# Fitting a minibinder to ribosomal protein S8

A proline sits in a surface loop of ribosomal protein S8, offering a small, rigid, nonpolar ring to anything that settles beside it. Our target is this 30S subunit protein from a Candidatus Aenigmatarchaeota archaeon, and our binder is a helical miniprotein of 91 residues. All the structures and binding effects here are computed, and none has been measured.

Target sequence: MSRDTLGEGLTKIRNAENAGHKKCVVKGSKLLKAVLEVMQRYGYVGDLKVIESVPKLIEVELLGKINYCKAIKPRFSVGKNEFVKYEKRFLPGSDIGILIVSTSKGIMSHHEAKKLGIGGKLLAYVY

Starting binder: SEKEDKEDFEMILEAAGSYVNKLERKAKRTKEFGKAIKKLVKEFKLLQKMVKRSKLSLKLKIELMKILIILLIEGQKGIEKAEEEEKRKQQ

Predicted starting complex, target first:
């Protein structure tokens, strides 16, 4: 069975966005919630509602703002000065979209990681 | 490497296809501006086909596909701005 709740969640969100749905319910995990919170900060998704059920779920408000999103496999390790390489690989332009990165200081965008002067592991991209 | 470039090209083609599907569904839901979206998508598909069938290097094909995706994004933004302004004038 799949080990990738992040990948499955983002795929479900992308499919729901493409279908024009206003909401999407995904299986909850700490990692997926943290990624969605970054996406929310950048306006790609709306409200996030945690549903305390078995299994735990997250209801995601869809804004029609996601053109594409995907979990990055493998989770490349990226030094503080290597973000441009992966921006060019995964994003259509340097000013379009974000890479979502797991760092020692939490899960954040590549913009935030650059500002802090730290690297991390790539989790996902959205644009 | 050539293998990585091939994988990257397939990845950007998949992303483009997914985005086109979103735009096509959106075009069906809006009558007036749906025609503009359909034209944008038709032009994109024609250019994508030309890139795919060209004898250009994979690296150049990837860069051209990035440009085409940017044009699709900016075209969609322009069409949506026009639709939004039209609705505001009708208030």
């Amino acid at each position: 069975m799949s080990r990738d709740t992040l990948g499955e969640g983002l795929t479900k969100i992308r499919n729901a966005e493409n279908a024009g749905h206003k909401k999407c319910v995904v299986k909850g995990s700490k990692l997926l919630k943290a990624v969605l919170e970054v996406m929310q900060r950048y306006g790609y998704v709306g409200d996030l509602k945690v549903i305390e059920s078995v299994p735990k779920l997250i209801e995601v408000e869809l804004l029609g703002k996601i053109n594409y999103c995907k979990a990055i496999k493998p989770r490349f390790s990226v030094g503080k000065n290597e973000f441009v390489k992966y921006e060019k690989r995964f994003l259509p332009g340097s000013d379009i979209g974000i890479l979502i990165v797991s760092t020692s200081k939490g899960i954040m965008s590549h913009h935030e990681a650059k500002k802090l002067g730290i690297g991390g592991k790539l989790l996902a991209y959205v644009y | 490497s050539e293998k990585e470039d091939k994988e990257d090209f397939e990845m950007i083609l998949e992303a483009a296809g997914s985005y086109v599907n979103k735009l096509e569904r959106k075009a069906k839901r809006t009558k007036e501006f749906g025609k503009a979206i359909k034209k944008l998508v038709k032009e994109f598909k024609l250019l994508q086909k030309m890139v795919k069938r060209s004898k250009l290097s994979l690296k150049l094909k990837i860069e051209l596909m990035k440009i085409l995706i940017i044009l699709l994004i900016e075209g969609q933004k322009g069409i949506e701005k026009a639709e939004e302004e039209e609705k505001r004038k009708q208030q």

That proline is the target's P92, and the binder's third helix surrounds it with K66, I69 and I70. The binder's first helix covers a longer stretch of the target, from R89 and F90, across the strand residues K70, Y68 and N67, to N18 and A19.

Each candidate makes one replacement in the parent, meaning the best design so far, and is compared with it.

## Around the target's N18, P92 and K70

As far as binding the target goes, N21E is predicted to be beneficial. The original asparagine, on the binder's first helix, has no stable contact with the target, and the glutamate only grazes the target's N18. So light a touch does not explain the gain. Glutamate generally suits a helix better than asparagine does, which may contribute. This candidate becomes the parent.

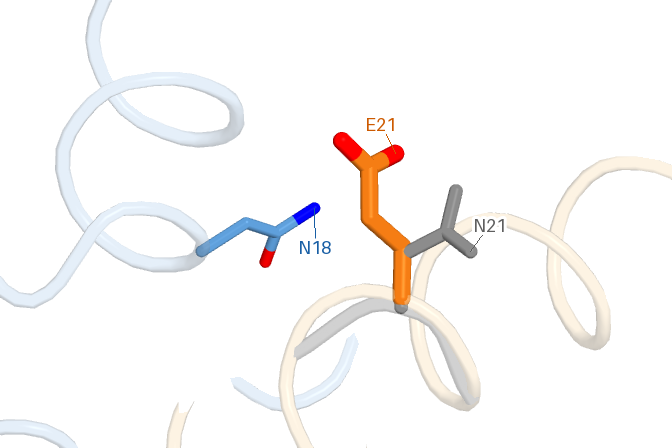
N21E beside the target's N18, with the old side chain in gray, the new one in orange and target residues in blue. Throughout, dashed lines are the polar contacts of just the one model drawn; the discussion ignores those that don't recur across predictions.

Predicted affinity following I69M turns out lower. On the third helix, isoleucine rests against the target's P92, whereas methionine lies against Y127 instead. The binder's K66 also loses its hold on the proline ring. New contacts appear, including a salt bridge from the binder's K22 to the target's E17, but they apparently cannot make up for leaving P92 less covered. The parent keeps I69.

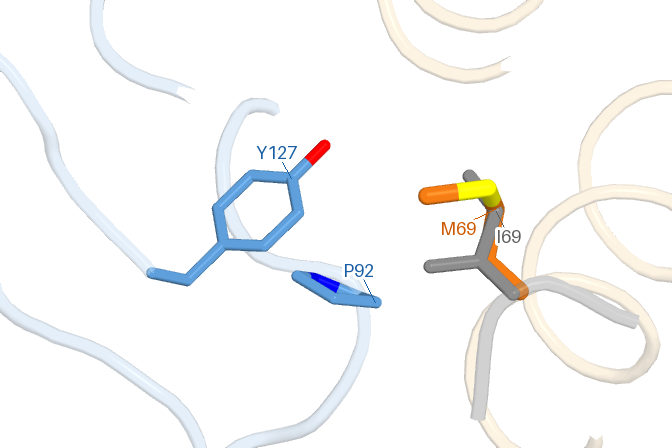
I69M with the target's P92 and Y127.

As for E14R, the binder ends up binding worse in the model. The glutamate on the first helix forms a salt bridge with the target's K70, and arginine puts a positive charge beside that same lysine. Trading attraction for repulsion is the likely cost, even though the binder's K22 and R25 find new polar contacts farther along the helix. The glutamate stays.

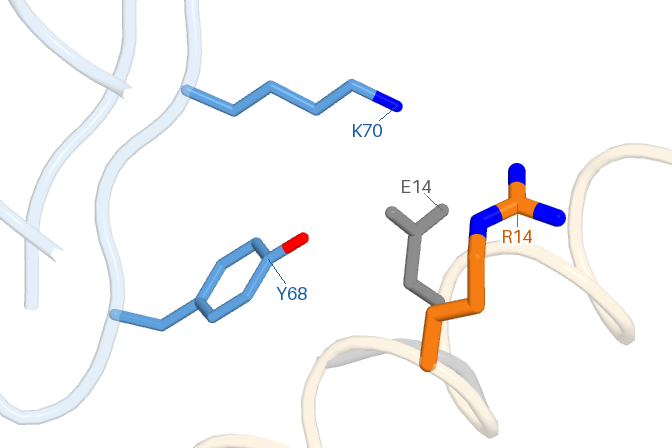
E14R with the target's Y68 and K70.

With I70W, the predicted association with the target deteriorates sharply. The binder's I70, on the third helix, nestles against both P92 and I96 of the target. Tryptophan keeps only the contact with I96. It is amply hydrophobic, so the trouble is probably shape: a broad, rigid ring system may not fit where a compact side chain does. The replacement is dropped.

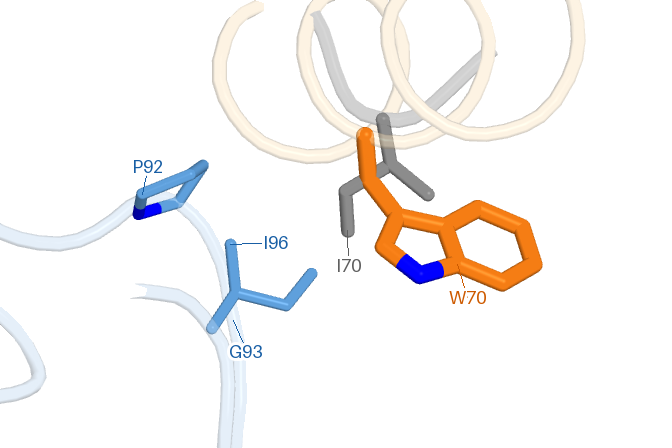
I70W with the target's P92, G93 and I96.

## The two ends of the site, near R89 and A19

For binding the target, K66D is computed to be roughly neutral. The binder's lysine donates a hydrogen bond to the backbone of the target's K88 and lies along P92. Aspartate does neither, and the binder adopts a different pose in which D66 pairs with the target's K12. Since the whole arrangement changes, the tie says little about how well aspartate suits the original site. The parent is unchanged.

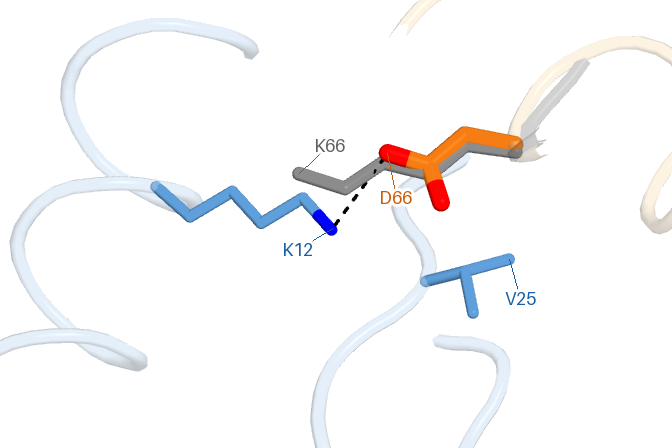
K66D with the target's K12 and V25, the old binder laid onto the new pose.

Modelled affinity after D8N is essentially unchanged. Early in the first helix, the aspartate sits against the target's R89 and forms a salt bridge with it. Asparagine, nearly the same size but uncharged, makes a hydrogen bond to that arginine instead. A small polar partner seems to be enough here, but with no gain the parent retains D8.

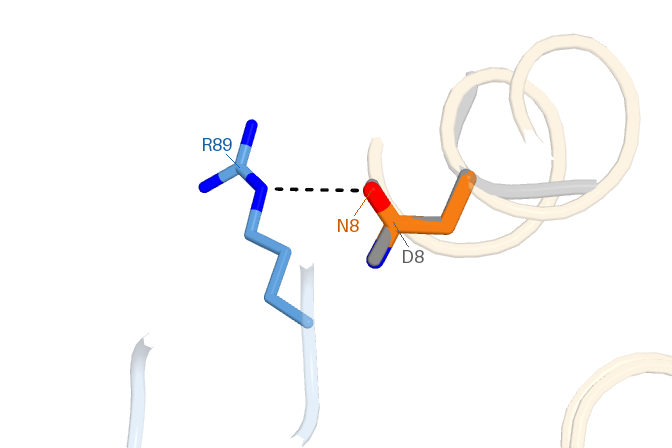
D8N with the target's R89.

As for R29N, the binder is expected to bind worse. Toward the far end of the first helix, the arginine brushes the target's A19 and G20, while the shorter asparagine makes no lasting contact. The binder's K22 gains contact with the target's E17, yet the candidate still falls behind. The lost touch is light, so asparagine's poorer fit in a helix may also matter. R29 stays.

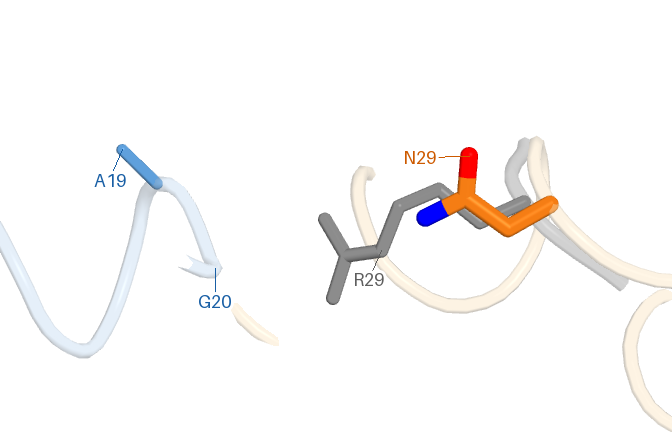
R29N with the target's A19 and G20.

## The backbone at G64 and I66, and the stretch from R89 to I96

With K22R, the modelled association deteriorates greatly. The lysine, on the binder's first helix, lies against the target's N18 and donates hydrogen bonds to the backbone of its G64 and I66. Arginine keeps all of this, leans on the target's E17 and adds a hydrogen bond to N67. The contacts therefore do not explain the loss. Perhaps the larger guanidinium group fits only with strain where lysine's compact tip sits easily. The parent keeps its lysine.

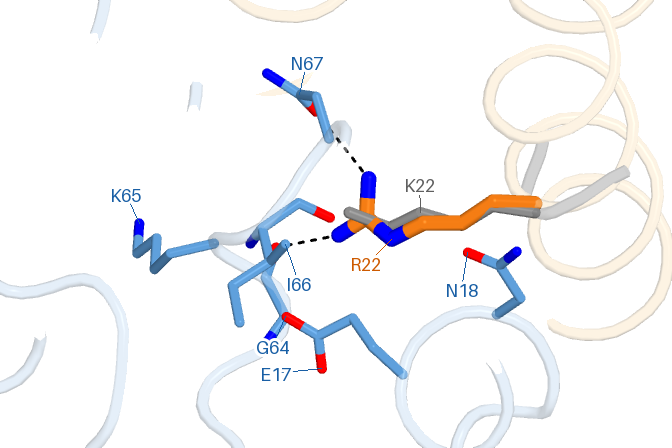
K22R with the target's E17, N18, G64, K65, I66 and N67.

Where binding is concerned, I70E is predicted to be highly detrimental. Like tryptophan, glutamate stays against the target's I96 but gives up the contact that isoleucine makes with P92. It also brings a charge to a nonpolar patch, where shedding water is likely to be costly. A new contact between the binder's I73 and the target's Y127 does not rescue it, and the candidate is set aside.

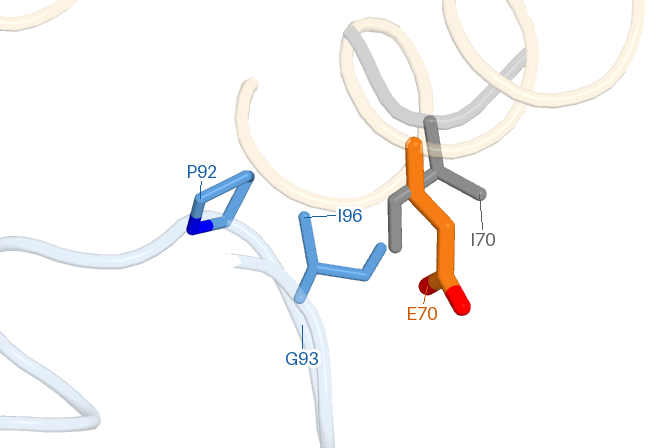
I70E with the target's P92, G93 and I96.

Computed affinity following D8Y turns out far lower. Tyrosine still lies against the target's R89, with a hydrogen bond in place of the salt bridge. Losing the charge is unlikely to be the whole story, because asparagine loses it too without a clear penalty. The bulk of the aromatic ring is the more plausible problem. D8 remains in the parent.

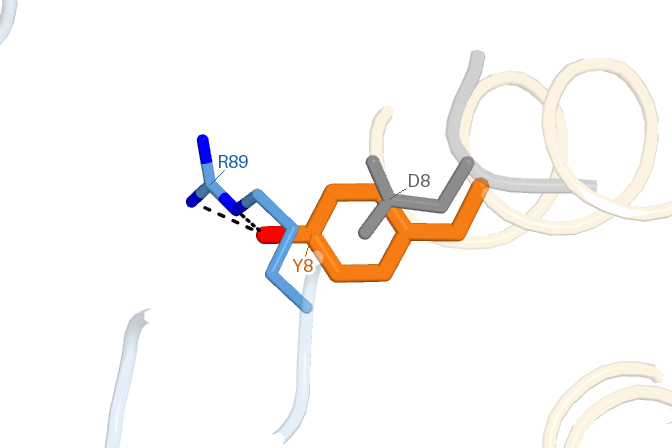
D8Y with the target's R89.

As for I69Q, the binder ends up binding far worse in the prediction. Glutamine abandons the target's P92 and forms a hydrogen bond with Y127, while the binder's K22 and R25 gain polar contacts elsewhere. Methionine makes the same switch from proline to tyrosine, so both results suggest that covering P92 is this position's job. Glutamine's polarity may account for its steeper fall. Isoleucine stays.

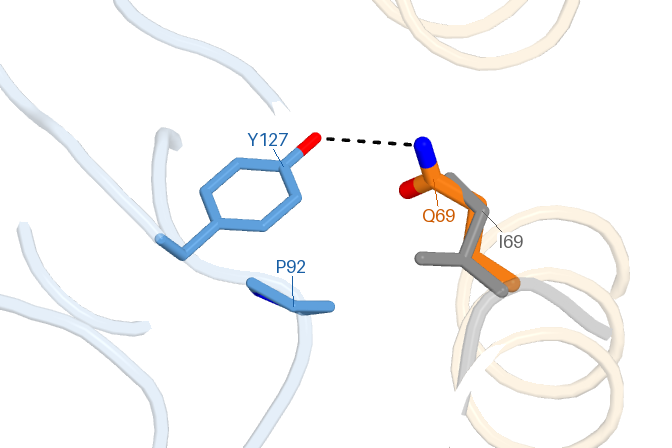
I69Q with the target's P92 and Y127.

## The strand at N67 and the target's K88 and R89

With Y19M, the predicted association with the target improves. The binder's tyrosine, in the middle of the first helix, rests on the target's N67, and methionine does too. The difference appears nearby, where the binder's I73 now reaches N67 as well. A slimmer, more flexible side chain may let the first and third helices settle around this residue together. The candidate becomes the parent, carrying both N21E and Y19M.

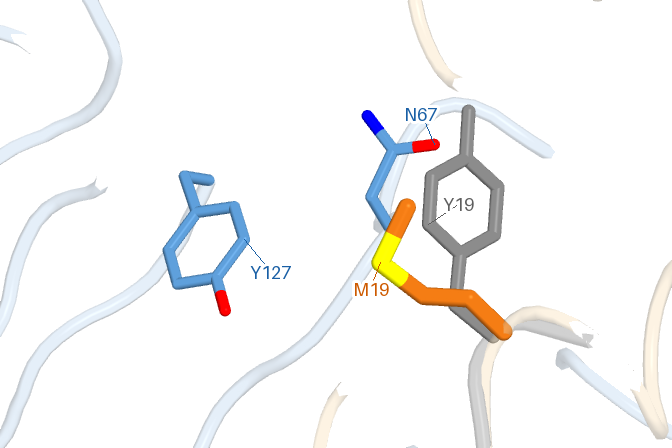
Y19M with the target's N67 and Y127.

Made in this new parent, K66D is predicted to be strongly detrimental to binding. Once again the contacts with the target's K88 backbone and P92 disappear, and the binder shifts to a pose where the aspartate pairs with the target's K12. The earlier tie does not carry over, possibly because the shifted pose now competes with a better parent. Both candidates suggest that the lysine helps hold the original pose, and it is retained.

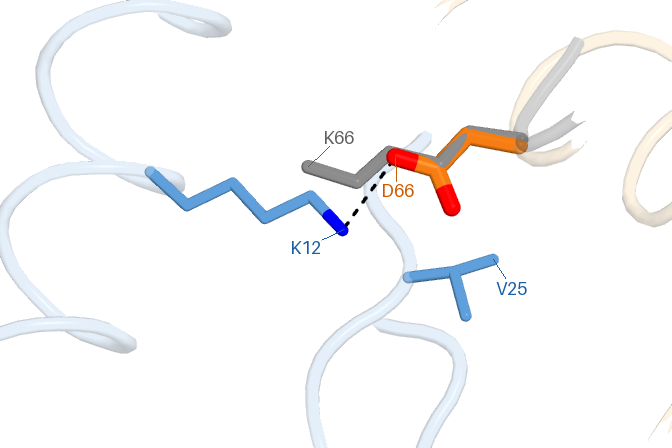
K66D in the parent carrying Y19M, with the target's K12 and V25 and the old binder laid onto the new pose.

Expected affinity following E4L stays about the same. This position, near the start of the binder's first helix, only skims the target's R89, whether it holds glutamate or leucine. That such different side chains tie suggests it lies too far out on the rim to matter much. The parent keeps E4.

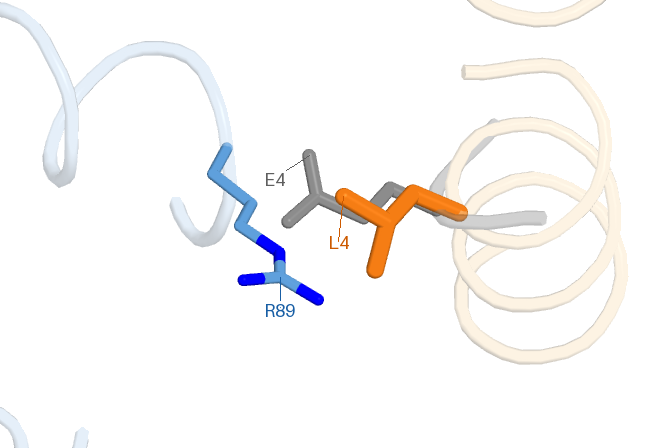
E4L with the target's R89.

## The target's loops at G93 and G64

As for I70L, the binder is predicted to bind about as well as before. Leucine preserves isoleucine's contacts with the target's P92 and I96, and also touches G93. Unlike tryptophan and glutamate, it is both compact and nonpolar, which probably lets it cover the same patch. The extra contact brings no clear advantage, so I70 stays.

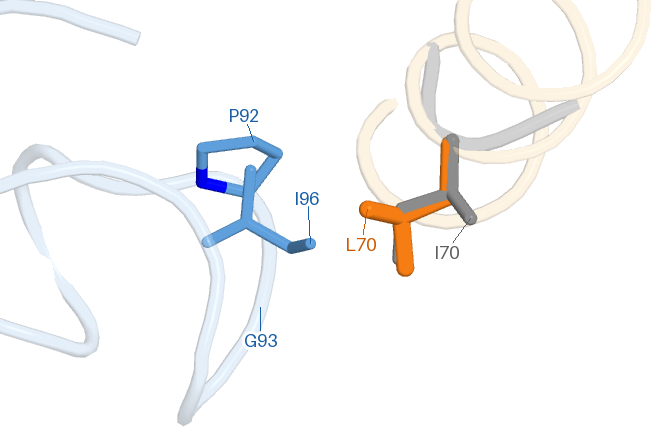
I70L with the target's P92, G93 and I96.

With K22F, the computed association deteriorates. Phenylalanine still lies against the target's N18, but it cannot donate lysine's hydrogen bonds to the backbone of the target's G64 and I66. Their loss plausibly contributes. Arginine keeps them and fares worse still, however, so the position seems to need lysine's shape as well as its bonding ability. The replacement is not kept.

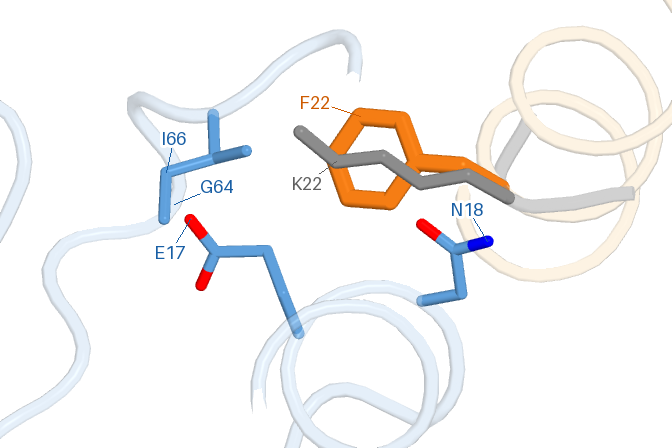
K22F with the target's E17, N18, G64 and I66.

## The interface as a whole

The best design carries N21E and Y19M. It is predicted to bind far better than the starting binder, and its interface is modelled with confidence.

Final binder: SEKEDKEDFEMILEAAGSMVEKLERKAKRTKEFGKAIKKLVKEFKLLQKMVKRSKLSLKLKIELMKILIILLIEGQKGIEKAEEEEKRKQQ

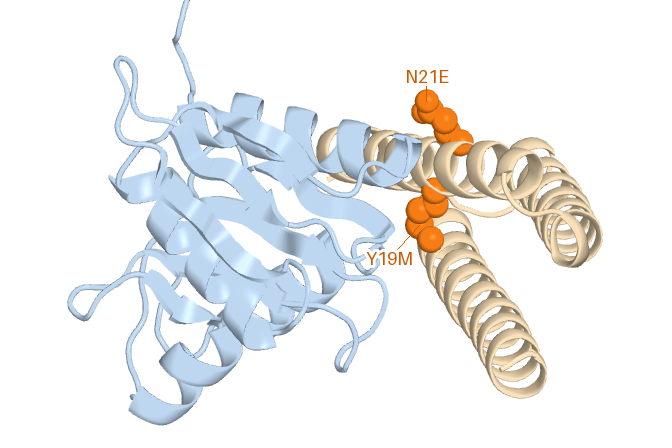
The whole final complex, with the target in pale blue, the binder in pale orange and the side chains that differ from the start as orange spheres.

Around the target's P92 and I96, the predictions favor compact, branched, nonpolar side chains: isoleucine at binder position 69, and isoleucine or leucine at 70. Lysine at 66 completes this patch by bonding to the target's K88 backbone, while the binder's I73 lies against the target's N67 and Y127.

Along the first helix, they favor a small polar residue at 8 facing the target's R89, glutamate at 14 facing its K70, methionine at 19 against its N67, and lysine at 22 reaching its G64 and I66 backbone. Glutamate is preferred to asparagine at 21, and R29 ends up hydrogen bonded to the backbone of the target's A19. The binder's M11, A15, S18 and R25 also contact the target, but remain untested.

The predictions argue against bulky rings at binder positions 8, 22 and 70, a positive charge at 14, a negative one at 66 or 70, and even the mild-looking swap of lysine for arginine at 22. Above all, they favor keeping the target's P92 covered, since no new contact gained at its expense improves the modelled binding.